# Mutating a minibinder against nitrogen regulatory protein P-II

The target is nitrogen regulatory protein P-II.

Target sequence: MKKIEAIIKPFKLDEVKEALQEVGLQGITVTEAKGFGRQKGHTELYRGAEYVVDFLPKVKVEVVLADENAEAVIEAIRNAAQTGRIGDGKIFVSNVEEVIRIRTGETGLDAI

Starting binder: GPRKYRDYELVKPGSPIHYDVWAKLEGDNAYVYFAVYNVNDKDDNEYFVMRKEVLREDLYKFVEDFAKKRGYKVIER

In silico complex, binder last:
Amino acid sequence: MKKIEAIIKPFKLDEVKEALQEVGLQGITVTEAKGFGRQKGHTELYRGAEYVVDFLPKVKVEVVLADENAEAVIEAIRNAAQTGRIGDGKIFVSNVEEVIRIRTGETGLDAI
Amino acid sequence: GPRKYRDYELVKPGSPIHYDVWAKLEGDNAYVYFAVYNVNDKDDNEYFVMRKEVLREDLYKFVEDFAKKRGYKVIER
């Protein structure tokens, strides 16, 4: 089993959700980072731009799936989330040893 | 479904410094985020500039005023 964690631009969330629905995926978790640092900017004179050194808001989309489905889902997320500009984000792929459905005690693929 | 956001790129000829601007549209309001990046950044980093709530009808003018003040052109994406 694979876990996919996609860190994406917040405004791409709807497009990613639609792309995942089109490949038949229904069990996704979305996490929003709340709380920005200070909103007051200061000028970076050597770069000629105003900015504050702080975290930019991102959205994490998480899904767990069978190994054979991972490649198609990764490509669907990547295509839906990309703008071609800096800051499009990253997709992290990891192995999952076990999944347990809390309500029923079902395990493995039956629990996803 | 209906597009619920706006996406702009602010560019200045000869500068590698761009702005990435997006707005979430909710009813009559737009929640606008400005970020800045260097197109040559090898780590794919962008940095927060500001967040603003404006009327949806005022969104483009707000982005355009920000860009003009800084000598940037607005590209709606």

Every structure and binding effect described here is a computational prediction, not a measurement.

## Round 1

With D to Q at position 44 and R to Y at position 51, the binder's hold on the target was predicted to loosen. Binder D44 had rested against target I86 and hydrogen-bonded to the backbone of G87, while binder R51 had lain against target F36. The variant could not be placed with confidence, so the new contacts were unknown. The starting design remained the current lead.

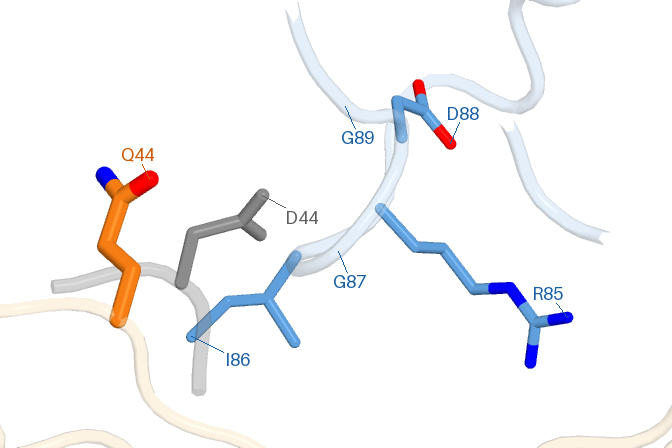
D to Q at position 44 near target I86 and G87, with the old side chain gray, the new one orange and target residues blue. Dashes in these pictures mark polar contacts in a single prediction; the discussion ignores those that don't recur across predictions.

## Round 2

Our calculations indicated that Y to W at position 5, W to F at position 22 and V to E at position 36 were together about neutral for binding. The pose shifted. Binder W5 covered target P10 and F11 but lacked tyrosine's hydrogen bond to E15. Binder F22 kept target F11, exchanging P10 and L56 for P57, and binder E36 left target Y51 for a salt bridge with K40. These trades may have cancelled out, and none was kept.

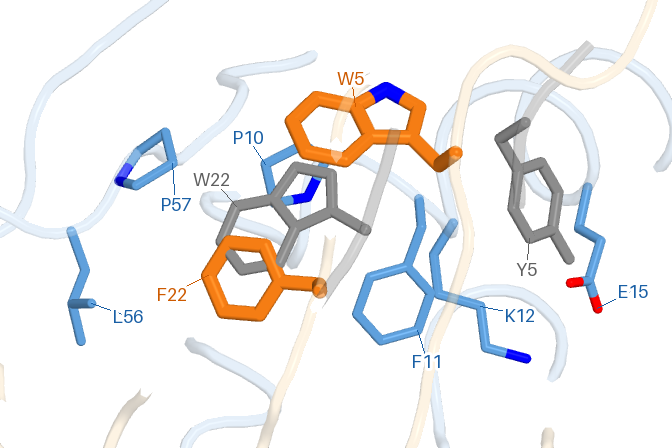
W to F at position 22 and Y to W at position 5, with target P10, F11, E15, L56 and P57.

## Round 3

In terms of predicted binding, Y to I at position 5, Y to N at position 37 and V to F at position 39 were a step backward. The binder gave up aromatic rings that had met target F11 (from Y5) and target R85 and I86 (from Y37). Losing those broad surfaces might have mattered, but no reliable pose emerged to check this, and the mutations were dropped.

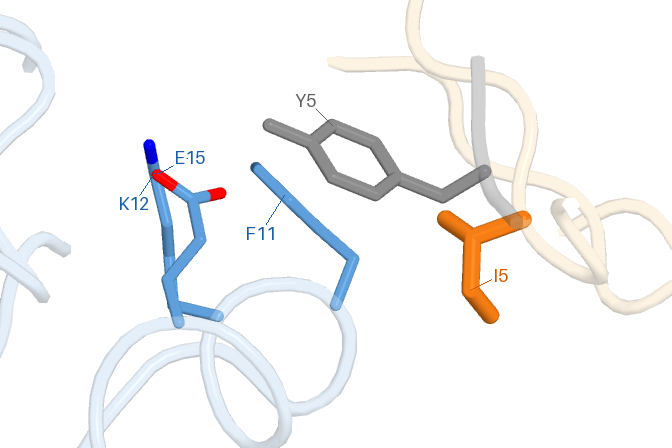
Y to I at position 5, with target F11, K12 and E15.

## Round 4

Next to the current lead, the variant with Y to P at position 5 was predicted to bind worse. Its placement was too uncertain to read contacts from. Proline offers neither the aromatic ring that met target F11 nor the hydroxyl suited to bonding with E15. Lacking a backbone NH, it may also have disturbed the binder's first strand. Tyrosine stayed.

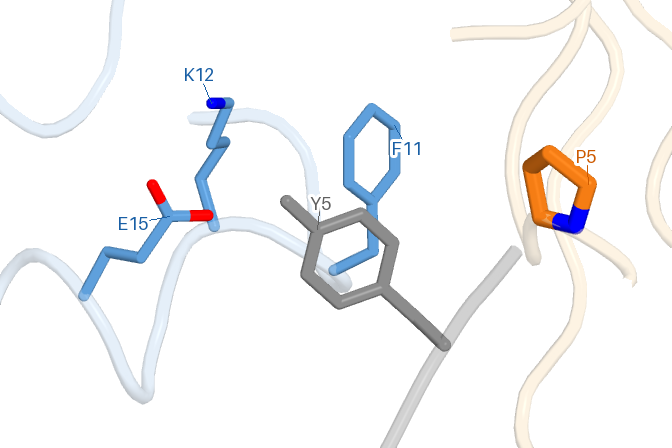
Y to P at position 5, with the variant laid onto the earlier design's pose beside target F11, K12 and E15.

## Round 5

Changing D to V at position 7 seemed, in the calculations, to help binding. Binder D7, in the first strand, had touched target F11 and formed a salt bridge with R85. Valine kept only the F11 contact, and binder Y5 lost its hydrogen bond to target E15. A nonpolar, strand-favoring side chain probably suited the phenylalanine better than a carboxylate, which is costly to strip of water. This variant became the current lead.

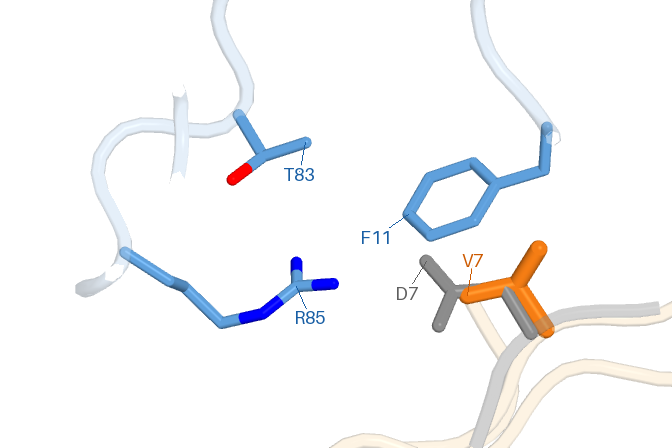
D to V at position 7, with target F11, T83 and R85.

## Round 6

Following K to E at position 4 and Y to W at position 5, the binder was expected to bind about as tightly as the current lead. Binder K4 had only grazed target D14, and glutamate made no lasting contact. The larger ring of binder W5 reached target P10 as well as F11, but binder E46 lost a salt bridge to target K9. Neither mutation was adopted in this round.

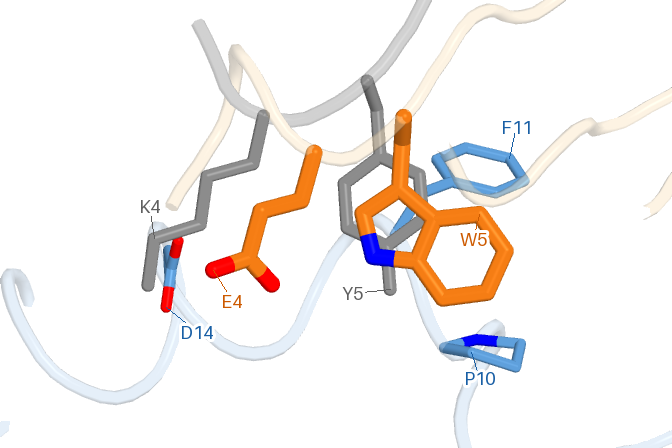
Y to W at position 5 and K to E at position 4, with target P10, F11 and D14.

## Round 7

With D to Q at position 20, the modelled hold on the target weakened. Binder D20, in the second strand, had formed salt bridges with target K9 and R85. Glutamine hydrogen-bonded to K9 and lay against F11, but a neutral amide cannot balance positive charges. Binder W22 also lost target L56. New contacts elsewhere apparently did not compensate, and aspartate was retained.

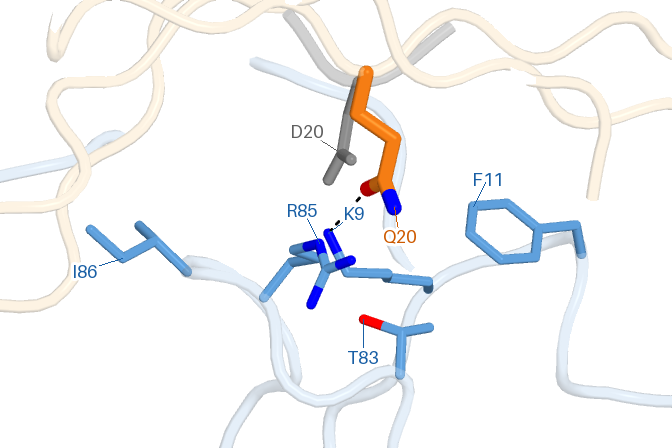
D to Q at position 20, with target K9, F11 and R85.

## Round 8

Our calculations indicated that D to E at positions 20 and 41, together with D to M at position 44, strongly disfavored complex formation. Binder E20 preserved the salt bridges to target K9 and R85, while binder E41 had no stable partner. Binder M44 still touched target I86 but lost the hydrogen bond to G87. The pose moved, and binder W22 again lost target L56. Keeping the charge at position 20 was not enough to rescue this set, which was discarded.

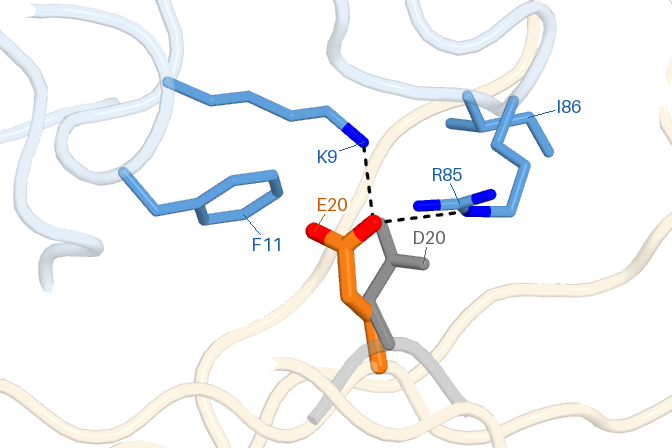
D to E at position 20, with target K9, F11, R85 and I86.

## Round 9

For predicted binding, Y to S at position 5, Y to I at position 33 and N to D at position 38 were a setback. The small binder S5 hardly reached target F11. Binder I33 maintained the contact with target P57, and binder D38 settled against target Y46. Reduced cover of F11 was a plausible cause, though it was not tested alone. The current lead stood.

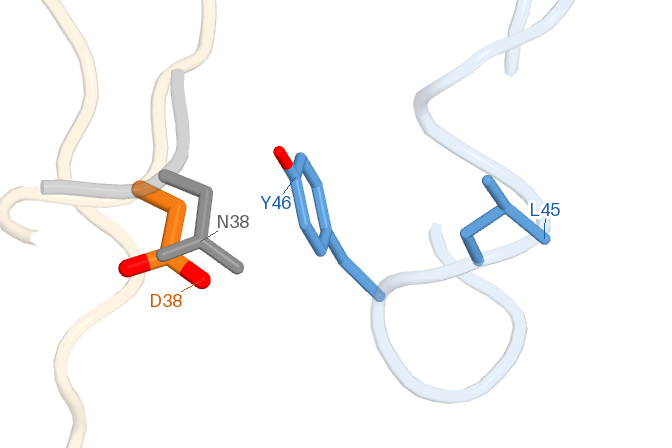
N to D at position 38, with target L45 and Y46.

## Round 10

Compared with the current lead, the variant with N to D at position 38 and E to D at position 46 bound better in the model. Binder N38 had only brushed target L45 and I86, whereas D38 formed a salt bridge with R47 and a backbone hydrogen bond with Y46. The shorter binder D46 still paired with target K9 and K58 and touched L56. Added charge pairing may have helped, but D38 had also been in the previous round's unsuccessful set. The two mutations entered the current lead together.

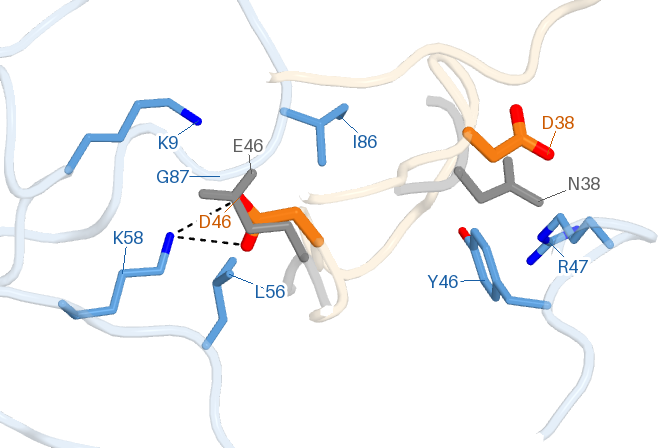
E to D at position 46 and N to D at position 38, with target K9, Y46, R47, L56 and K58.

## Round 11

The combination of Y to W at position 5, V to L at position 39 and F to P at position 48 appeared to strengthen computed binding. Binder W5 added target P10, while binder L39 remained marginal. Binder F48, in the fourth strand, had shared a backbone hydrogen bond with target V52. Proline, which cannot donate such a bond, nestled against target D54, F55 and L56 in a shifted pose. Since W5 had appeared in neutral sets, P48 was a tempting but unproven explanation. All three were carried forward.

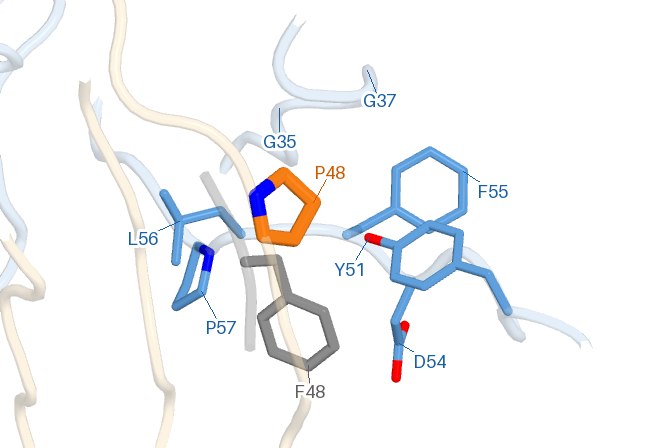
F to P at position 48, with target D54, F55, L56 and P57.

## Round 12

After W to Y at position 5, D to E at position 46 and P to F at position 48, the binder was predicted to bind far less tightly. These reversions restored the backbone bond from binder F48 to target V52, and binder Y5 and E46 kept their predecessors' partners. However, the pose shifted, and binder D20, W22 and V36 lost close contact with target R85, K9 and L45, respectively. Overall fit may have outweighed the recovered bond. The current lead was unchanged.

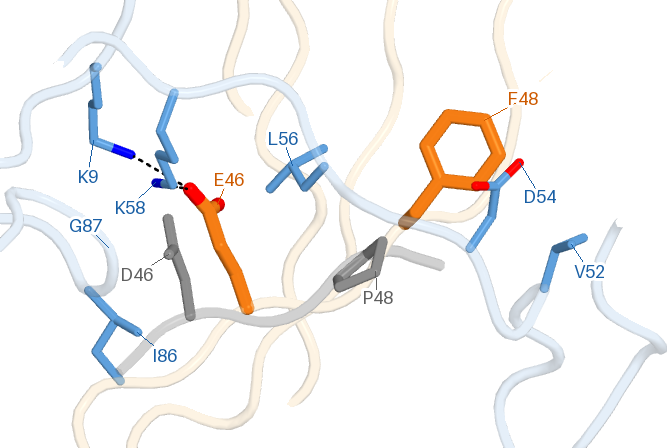
P to F at position 48 and D to E at position 46, with target K9, V52, D54, L56 and K58.

## Round 13

With V to A at position 49, the binder's hold was expected to stay about the same. Binder V49 had only skimmed target Y51, and alanine made no persistent contact, so there was probably little to lose. Hydrogen bonds from binder D38 and D41 to target H42 and Q39 also disappeared without evident cost. Valine stayed.

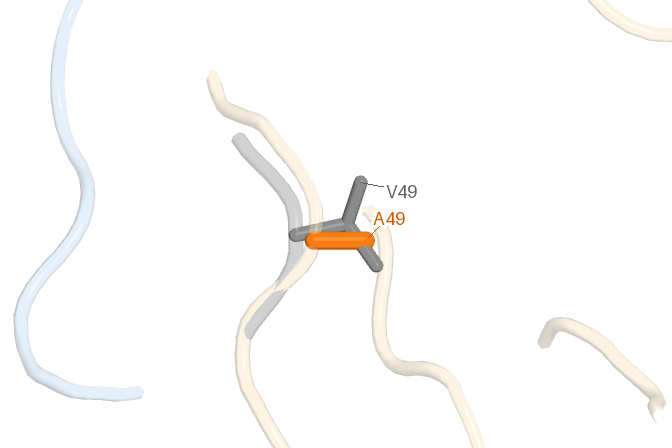
V to A at position 49, with the old binder laid onto the new pose and no target residue close enough to draw.

## Round 14

Our calculations indicated that D to E at position 44, Y to Q at position 47 and P to K at position 48 greatly weakened binding. Binder E44 was peripheral, like the aspartate before it. Binder Y47 had lain along target G37, R38 and Q39, but glutamine left that loop. Binder K48 met target Y46 instead of D54, F55 and L56. Flexible polar side chains may have fitted these surfaces less well than rings. The pose moved, binder D20 lost its salt bridge to target K9, and the set was rejected.

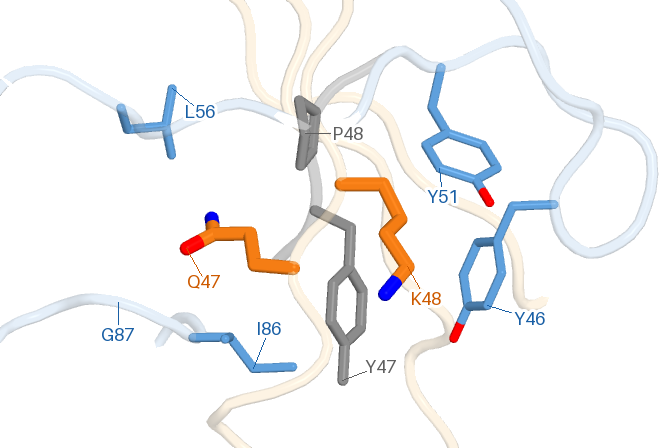
P to K at position 48 and Y to Q at position 47, with the old binder laid onto the new pose beside target Y46, L56, I86 and G87.

## Round 15

In terms of predicted binding, R to M at position 6, Y to L at position 19 and Y to V at position 31 were an improvement. Binder positions 6 and 31 had no consistent target contact before or after, and position 19 merely grazed target L45, so their contacts did not explain the result. The effect may have been indirect, since binder K4 gained a salt bridge with target D14 and binder W22 reached target P57. This became the current lead.

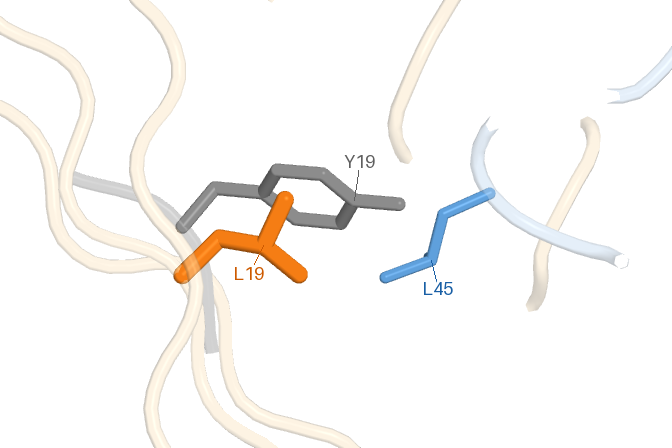
Y to L at position 19, with target L45.

## Round 16

Relative to the current lead, the variant with W to M at position 22, Y to E at position 37 and Y to W at position 72 was predicted to bind much worse. Binder W22 had spanned target K9, P10, F11, L56 and P57, whereas methionine reached only F11 and P57. Binder E37 gained a salt bridge with target R85 and a hydrogen bond to the I86 backbone, and binder W72 stayed against target L45. The new polar bonds probably could not offset the lost aromatic surface. None of these mutations was kept.

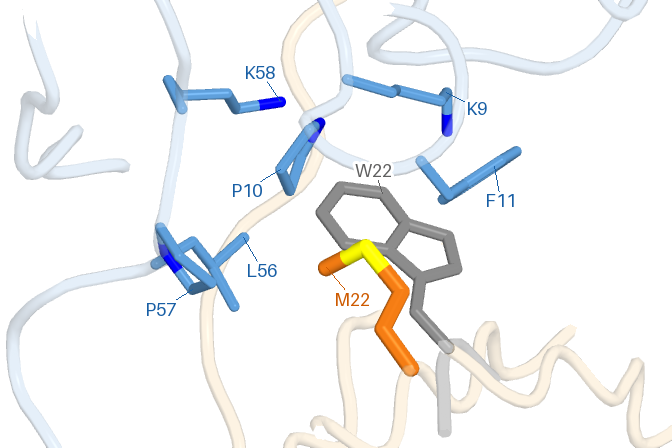
W to M at position 22, with target K9, P10, F11, L56 and P57.

## What the target wants from a binder

The best design came from round 15. It was predicted to bind far better than the starting design, with a confidently modelled interface.

Final binder: GPRKWMVYELVKPGSPIHLDVWAKLEGDNAVVYFAVYDLNDKDDNDYPVMRKEVLREDLYKFVEDFAKKRGYKVIER

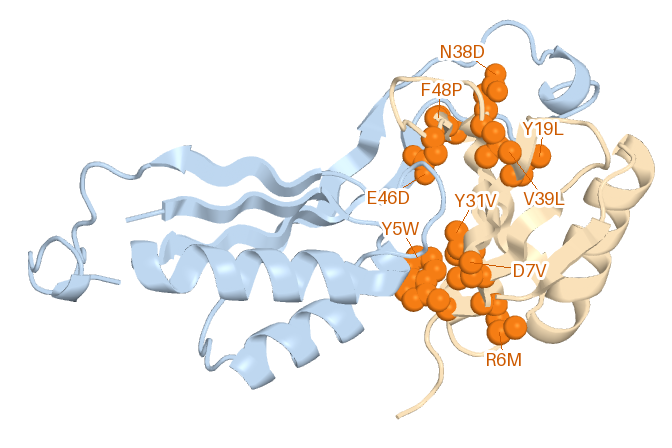
The whole final complex, with the target pale blue, the binder pale orange and side chains that differ from the start as orange spheres.

The predictions favor nonpolar cover for target P10, F11, L56 and P57, supplied by aromatic rings at binder positions 5 and 22 and valine at position 7. Around that patch, they favor short acidic side chains: binder D20 facing target K9 and R85, and binder D46 facing target K58. The single mutations at positions 7 and 20 offer the clearest guidance, suggesting that an acid suits a site between positive charges better than one beside F11.

With evidence only from combined mutations, the predictions also favor binder Y37 against target R85 and I86, Y47 along the target's G37 to Q39 loop, P48 against target D54, F55 and L56, and aspartate at binder positions 38 and 44. In the final model, binder V49 and R51 added backbone hydrogen bonds to target V53 and Y51.

The predictions argue against proline at binder position 5 and glutamine at position 20, and more tentatively against replacing the rings at positions 5, 22, 37 and 47 with nonaromatic side chains, even when the replacement brings a new salt bridge.